# Editing an antibody Fv against the chaperone NapD

The target was NapD from Chromatiales, possibly a single domain of it: MDASTRAAVLKGPGAGQLHVASVIVHCRPEKLQSLKAWLIEQEGVEIPVSSPEGKLVVVSESDSERAIADLMQMIGDRPGVLNTAMVYHEIIDNEDDSP

The starting Fv, numbered sequentially along each chain, was: VH: EVKLEESGGGLVQPGGSMKLSCAASGFTFSHIDIDWVRQSPEKGLEWVAEIGTKGSGLAIHYAESVKGRFTVSRDDSKSSVYLQMNSLRAEDTGIYYCSGEALVYWGQGTLVTVSA VL: QVVLTQSPGIMSASPGEKVTITCSASSSIDDMYWFQQKPGTSPKLWIYSTDTLKSGVPARFRGSGSGTSYSLTISRMEAEDAATYYCQQYYLGITTFGGGTKLEIK

Co-folded model of the target and the binder:
């Protein structure tokens, strides 16, 4: 249970809240297209960076921190995925995100 | 809803030039790669070119049959990709599609006819 | 560059028949993709990762194969399955398609 999950228990998901995570993924180059085809079937997923050599940045948006964690495990289980690392997780709230 | 729309096709003589456009909506365009794929009765589907995202270094690849004659580019501020086609040949005749995200999303295509 | 050879080029099948379309690669590849296209429409991704059906594709479809030999199978032909099917491969930024198989209903 990470810090973001603890915060969600205390606050709960609010109306208009958005959970955003960035995950670095490295996969075998020959599995890149199939990994991308699978990723874009996943709700709230974008792939702002991918290279023919099998390096990706995957961005996930959801209402739920649990959905992000489940996605990361599923990515790690995909054929040819060599490693994954979450490098960013943010909750975006239209009331509380004012600087 | 994700949508891709090609435009700019038409009739052109051999040796001529033509520029195709692909406009996208319904996704963050700067995060998608785009492929051009053409289709003719003689050859079926034939991949033409790929252009990656700016974040991935704008990786660009061409089919051998078009290398040196075609140039792909993108303008993320207009949510568009372009295919500049020079030194056109009869065998370049076909329907040209743009396709996004590992060939999952496709436009309806634009017809290019290269004929004397 | 990998050359994909589809067989047959054209075939017909009666409703309920099993259909098999093959795609041979000139060298060993790791994954095969299949597209369905009906006249007047754009291609649709049908099968990816060799054997994974795209969402919405009927369960009567199956993809299989490895190395240089791949196939698309329809367990029981239906009229709506009449279309042209293309195999496709990808490696390091380069995509190639097979020549297509036109599947007609008898």
């Amino acid at each position: 249970m990470d810090a973001s999950t603890r915060a969600a228990v205390l606050k709960g998901p609010g109306a208009g809240q958005l959970h955003v995570a960035s995950v670095i993924v490295h996969c075998r180059p020959e599995k890149l297209q199939s990994l991308k085809a699978w990723l874009i079937e996943q709700e709230g997923v974008e792939i702002p960076v991918s290279s023919p050599e099998g390096k990706l940045v995957v961005v996930s948006e959801s209402d739920s921190e649990r959905a992000i964690a489940d996605l990361m495990q599923m990515i790690g289980d995909r054929p040819g995925v060599l490693n994954t690392a979450m490098v960013y997780h943010e909750i975006i709230d239209n009331e509380d995100d004012s600087p | 809803e994700v949508k891709l729309e090609e435009s700019g096709g038409g009739l052109v003589q051999p040796g001529g030039s033509m520029k195709l456009s692909c406009a996208a909506s319904g996704f963050t365009f700067s995060h998608i790669d785009i492929d051009w794929v053409r289709q003719s009765p003689e050859k079926g589907l034939e991949w033409v070119a790929e252009i990656g995202t700016k974040g991935s270094g704008l990786a660009i690849h061409y089919a051998e049959s078009v290398k040196g004659r075609f140039t792909v580019s993108r303008d993320d501020s207009k949510s568009s990709v372009y295919l500049q086609m020079n030194s056109l040949r009869a065998e370049d005749t076909g329907i040209y599609y743009c396709s996004g995200e590992a060939l999952v999303y496709w436009g309806q295509g634009t017809l290019v006819t290269v004929s004397a | 560059q990998v050359v994909l050879t589809q067989s047959p080029g054209i075939m017909s099948a009666s409703p309920g028949e099993k259909v098999t379309i093959t795609c041979s690669a000139s060298s060993s590849i790791d994954d095969m993709y299949w597209f369905q296209q009906k006249p007047g429409t754009s291609p649709k991704l049908w099968i990816y990762s060799t054997d994974t059906l795209k969402s919405g594709v009927p369960a009567r479809f199956r993809g299989s194969g490895s190395g240089t030999s791949y196939s698309l199978t329809i367990s029981r032909m239906e009229a709506e399955d009449a279309a042209t099917y293309y195999c496709q491969q990808y490696y390091l930024g380069i995509t190639t398609f097979g020549g297509g198989t036109k599947l007609e209903i008898k």

The site comprised a helical stretch of the target from P29 to E41, the loop and strand residues from E46 to E53, and R78. The light chain mainly faced the helical stretch, while the heavy chain faced K36, I40 and the segment from E46 to S50. All structures and changes in binding described here were computed, not measured.

## 1. Heavy S56D and E101I

Together, heavy S56D and E101I left computed binding about level with the starting design, which remained the running best. In CDR-H2, S56 had packed on target V49 and hydrogen-bonded to the S50 backbone, whereas aspartate only rested against S50. In CDR-H3, isoleucine kept the glutamate's contact with target I40, and heavy A102 gained one with target Q33.

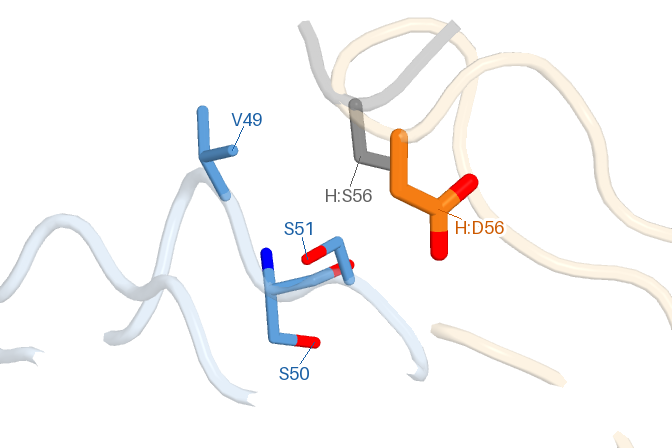
Heavy S56D near target V49, S50 and S51, with the old side chain gray, the new one orange and target residues blue. In every panel, a dashed line is a polar contact in that particular model; the text follows the consensus of the predictions, so the two can differ.

## 2. Heavy G52L

Heavy G52L was favored by the calculation and became the running best. This CDR-H2 glycine had made no steady contact, but leucine reached target P52. Covering the proline ring with a nonpolar side chain probably explained the gain, although light D31 also began to pack on target K31.

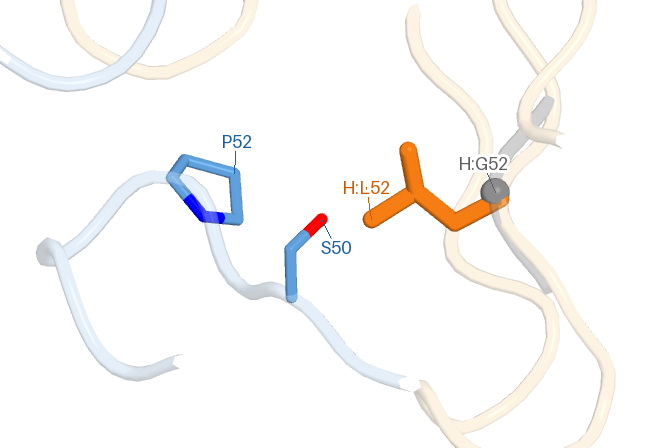
Heavy G52L with target S50 and P52.

## 3. Light T52E

With light T52E, computed binding was essentially unchanged, and the edit was set aside. Glutamate formed a salt bridge from CDR-L2 to target R78, where threonine had made no lasting contact. Light Y48 and S55 each lost a hydrogen bond to target E41, which may have offset it.

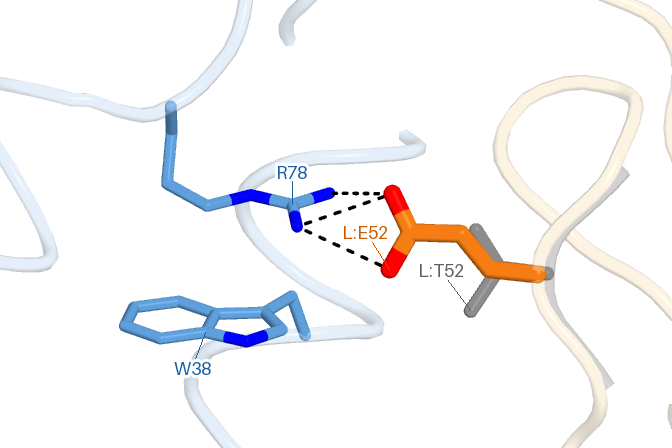
Light T52E with target W38 and R78.

## 4. Light Y91G

Light Y91G lowered computed binding and was dropped. The CDR-L3 tyrosine had lain against target P29 and E30, and glycine left no side chain to cover them. Neighboring light L92 also lost contact with P29, suggesting that the ring both supplied packing surface and helped position the loop.

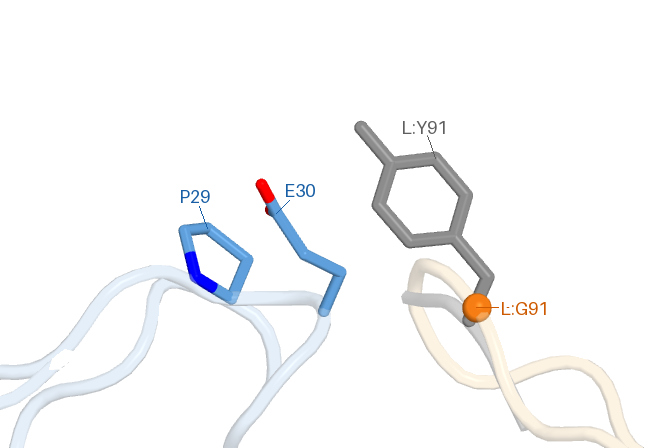
Light Y91G with target P29 and E30.

## 5. Heavy G55L and S56A, light T52E

The calculation favored heavy G55L and S56A with light T52E, making this variant the running best. Heavy A56 traded serine's hydrogen bond to the target S50 backbone for nonpolar contact with V49. Heavy L55, like the glycine before it, only grazed the target. Light E52 again paired with target R78.

Elsewhere, heavy V104 left target A37, light D30 lost its salt bridge to R28, and light Y48 lost its hydrogen bond to E41. Since T52E alone had been neutral, the gain probably required one or both heavy edits.

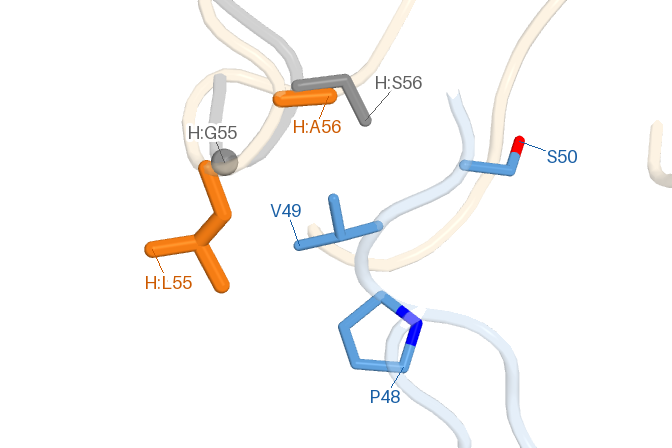
Heavy S56A and G55L with target P48, V49 and S50.

## 6. Heavy T53A and E101T, light S49A

Heavy T53A and E101T with light S49A made little difference to computed binding and were not kept. The hydrogen bond from heavy T53 to the target P48 backbone gave way to a main-chain bond between A53 and target S50. Heavy T101 still packed on target I40, and light position 49 stayed at the edge of the interface.

Heavy T28 and F29 gained contacts with target E46, while heavy H31 lost E46 and P48 and heavy A56 lost V49. These exchanges appeared to balance.

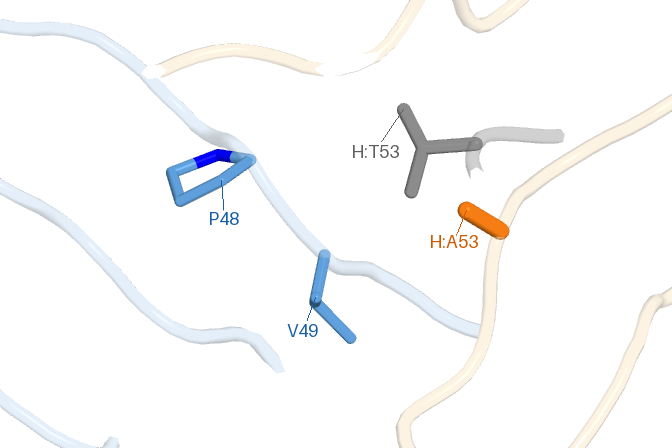
Heavy T53A with target P48 and V49.

## 7. Light K54R

Light K54R was about neutral in the calculation, so the running best stood. In that design, the CDR-L2 lysine only packed against target E41. Arginine formed a salt bridge instead, but pairing charges also costs them contact with water, which may have limited the benefit.

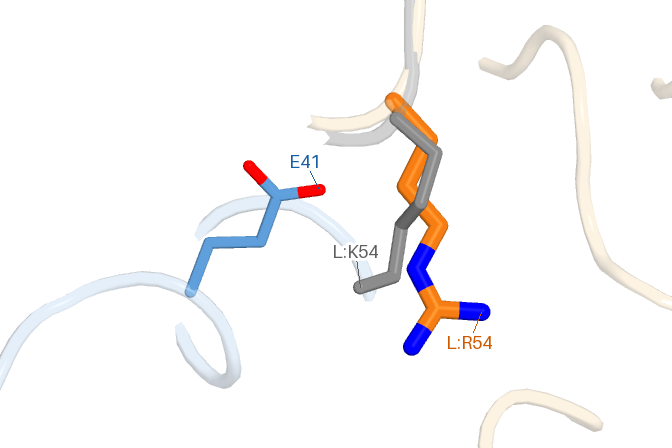
Light K54R with target E41.

## 8. Heavy D33H, light E52D and Q88Y

Computed binding fell sharply with heavy D33H and light E52D and Q88Y, and all were discarded. In CDR-H1, D33 had made a salt bridge to target K36 and a hydrogen bond to S50; histidine kept neither. In CDR-L3, the bulkier tyrosine lost glutamine's hydrogen bond to target Q33. Light D52 still paired with target R78, so the other edits were likelier causes, though neither was tested alone.

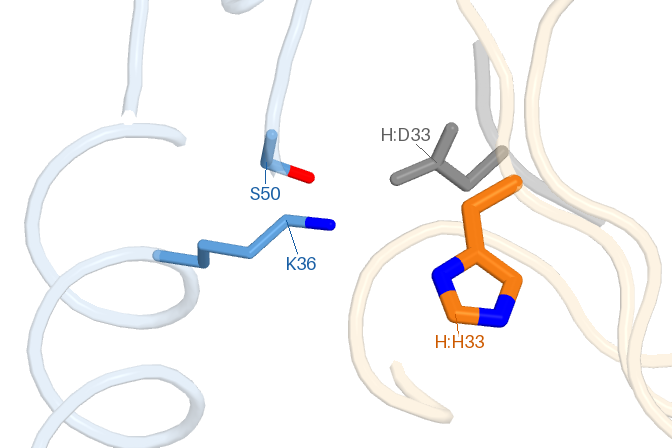
Heavy D33H with target K36 and S50.

## 9. Light L92F

Light L92F produced no clear shift in computed binding and was not carried forward. The CDR-L3 leucine packed on target P29, and phenylalanine reached both P29 and P52. The position accepted either hydrophobic side chain, with no evident reward for the larger one.

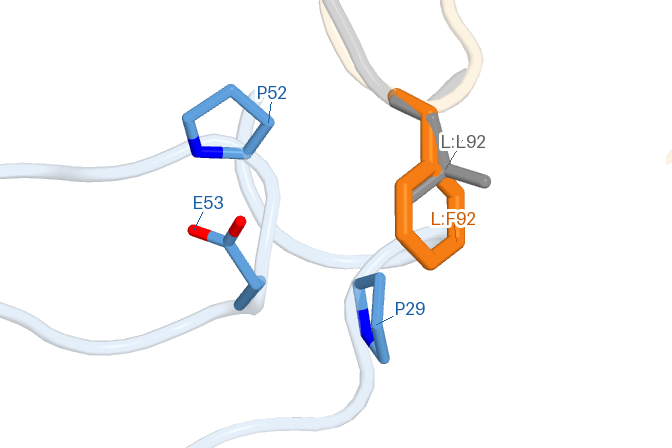
Light L92F with target P29, P52 and E53.

## 10. Heavy E101Q

After heavy E101Q, computed binding held steady and the running best was unchanged. Glutamine packed on target I40 just as glutamate had. Together with the isoleucine and threonine variants, this suggested that the position did not need a charge in these designs.

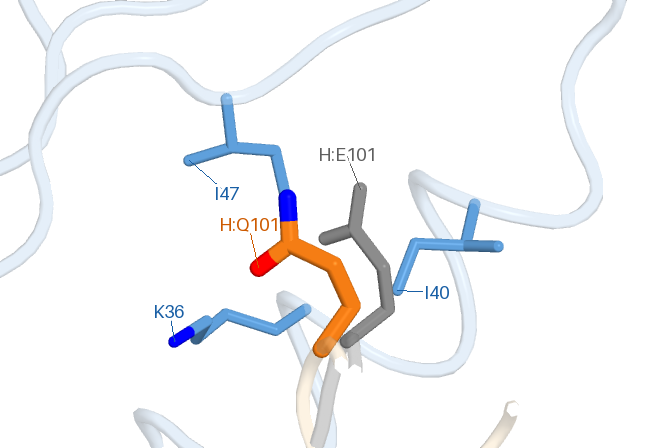
Heavy E101Q with target K36, I40 and I47.

## 11. Heavy T53N

Heavy T53N was strongly disfavored by the calculation and was dropped. Asparagine preserved the hydrogen bond to the target P48 backbone. Heavy H31 lost its bond to target E46 and heavy A56 left V49, while light D30 gained interactions with target R28 and K31.

The contacts did not explain so large a fall, since the same losses had been tolerated in variant 6. The amide may have fitted this part of CDR-H2 less well than threonine or alanine.

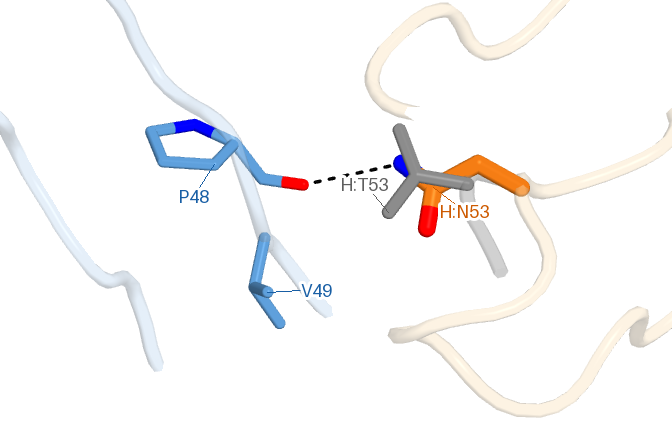
Heavy T53N with target P48 and V49.

## 12. Heavy D33S, light K54H and Y90F

Heavy D33S with light K54H and Y90F sent computed binding down, and none was retained. Serine lost the salt bridge to target K36 and the hydrogen bond to S50. Light F90 packed on target L32 and Q33 as tyrosine had, light H54 added a hydrogen bond to E41, and heavy V104 regained A37. As in variant 8, losing the aspartate was a plausible but unisolated cause.

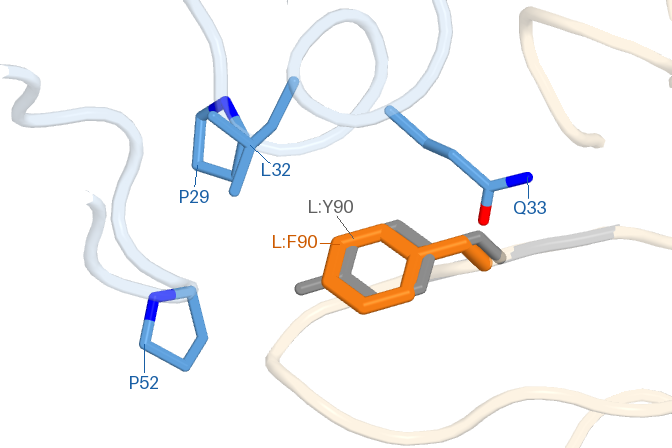
Light Y90F with target P29, L32, Q33 and P52.

## 13. Light Y33H, Y48Q and G93F

The calculation heavily disfavored light Y33H, Y48Q and G93F, and the variant was discarded. It could not be placed reliably on the target, so its contacts were unknown. Previously, light Y33 had covered target Q33 and S34 and hydrogen-bonded to the S34 backbone, while framework Y48 had covered A37 and W38. Smaller polar residues may have weakened this packing, or phenylalanine may have crowded CDR-L3 near target P52.

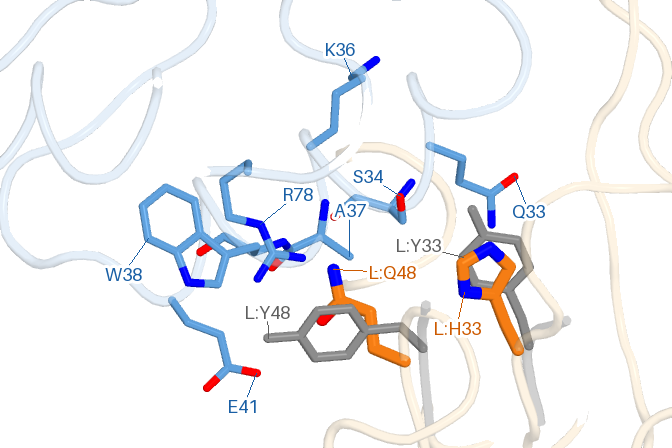
Light Y48Q and Y33H, laid onto the earlier design's pose, with target Q33, S34, K36, A37, W38, E41 and R78.

## 14. Heavy Y105P, light K54R

Computed binding went up with heavy Y105P and light K54R, and this variant became the running best. Proline gave up the CDR-H3 tyrosine's contact with target I40, but nearby heavy E101 gained packing on K36 and I47 and a salt bridge to K36. Light R54 both packed on and paired with target E41.

Because K54R alone had been neutral, the gain probably depended on the proline, alone or in combination. Its constrained backbone may have repositioned the loop.

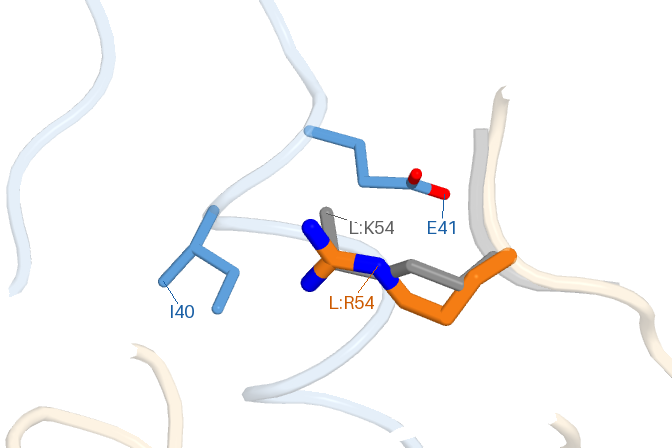
Light K54R with target I40 and E41.

## 15. Light S49V

Light S49V caused a large drop in computed binding and was not kept. The CDR-L2 serine had only skimmed target S34 and R78. Valine pressed against S34, and heavy H61 lost contact with target P52. As alanine had been tolerated in variant 6, the branched side chain may have been too bulky here.

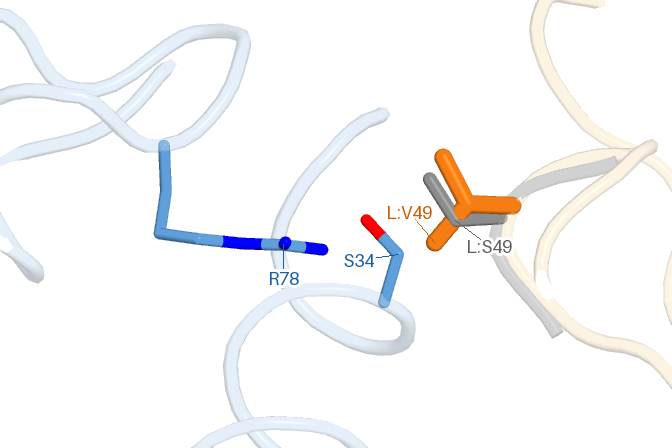
Light S49V with target S34 and R78.

## The final design

The best design overall was variant 14, carrying heavy G52L, G55L, S56A and Y105P and light T52E and K54R. Its interface was confidently modelled, and its predicted binding was far better than that of the starting design.

Its sequence was: VH: EVKLEESGGGLVQPGGSMKLSCAASGFTFSHIDIDWVRQSPEKGLEWVAEILTKLAGLAIHYAESVKGRFTVSRDDSKSSVYLQMNSLRAEDTGIYYCSGEALVPWGQGTLVTVSA VL: QVVLTQSPGIMSASPGEKVTITCSASSSIDDMYWFQQKPGTSPKLWIYSTDELRSGVPARFRGSGSGTSYSLTISRMEAEDAATYYCQQYYLGITTFGGGTKLEIK

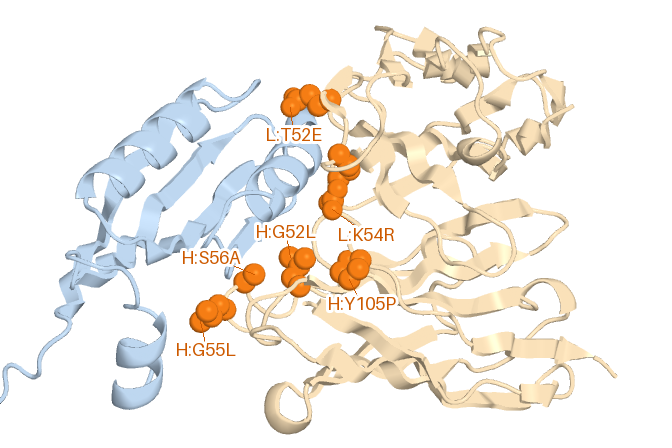
The final complex, with the target pale blue, the binder pale orange and side chains that differ from the start as orange spheres.

## What the predictions favored

Along the target's helical stretch, the predictions favored aromatic cover from the light chain: Y91 on P29 and E30, an aromatic at position 90 on L32 and Q33, and probably Y33 and Y48 on Q33 through W38. Polar partners accompanied this packing, with heavy D33 and E101 at target K36, light D31 at K31, light Q88 at Q33, and light R54 and S55 at E41.

From target P48 to P52, the predictions favored a largely nonpolar CDR-H2, with heavy L52, L55 and A56, and compact T53 bonding to the target backbone. Heavy L52 helped on its own, although its contact with P52 was not evident in the final model. Proline at heavy 105 was favored alongside light R54.

The changes to avoid were valine at light 49, asparagine at heavy 53, glycine at light 91 and, less certainly, loss of heavy D33 or of light Y33, Y48 or Q88. Adding a salt bridge to target R78 or E41 was not enough by itself to raise predicted binding.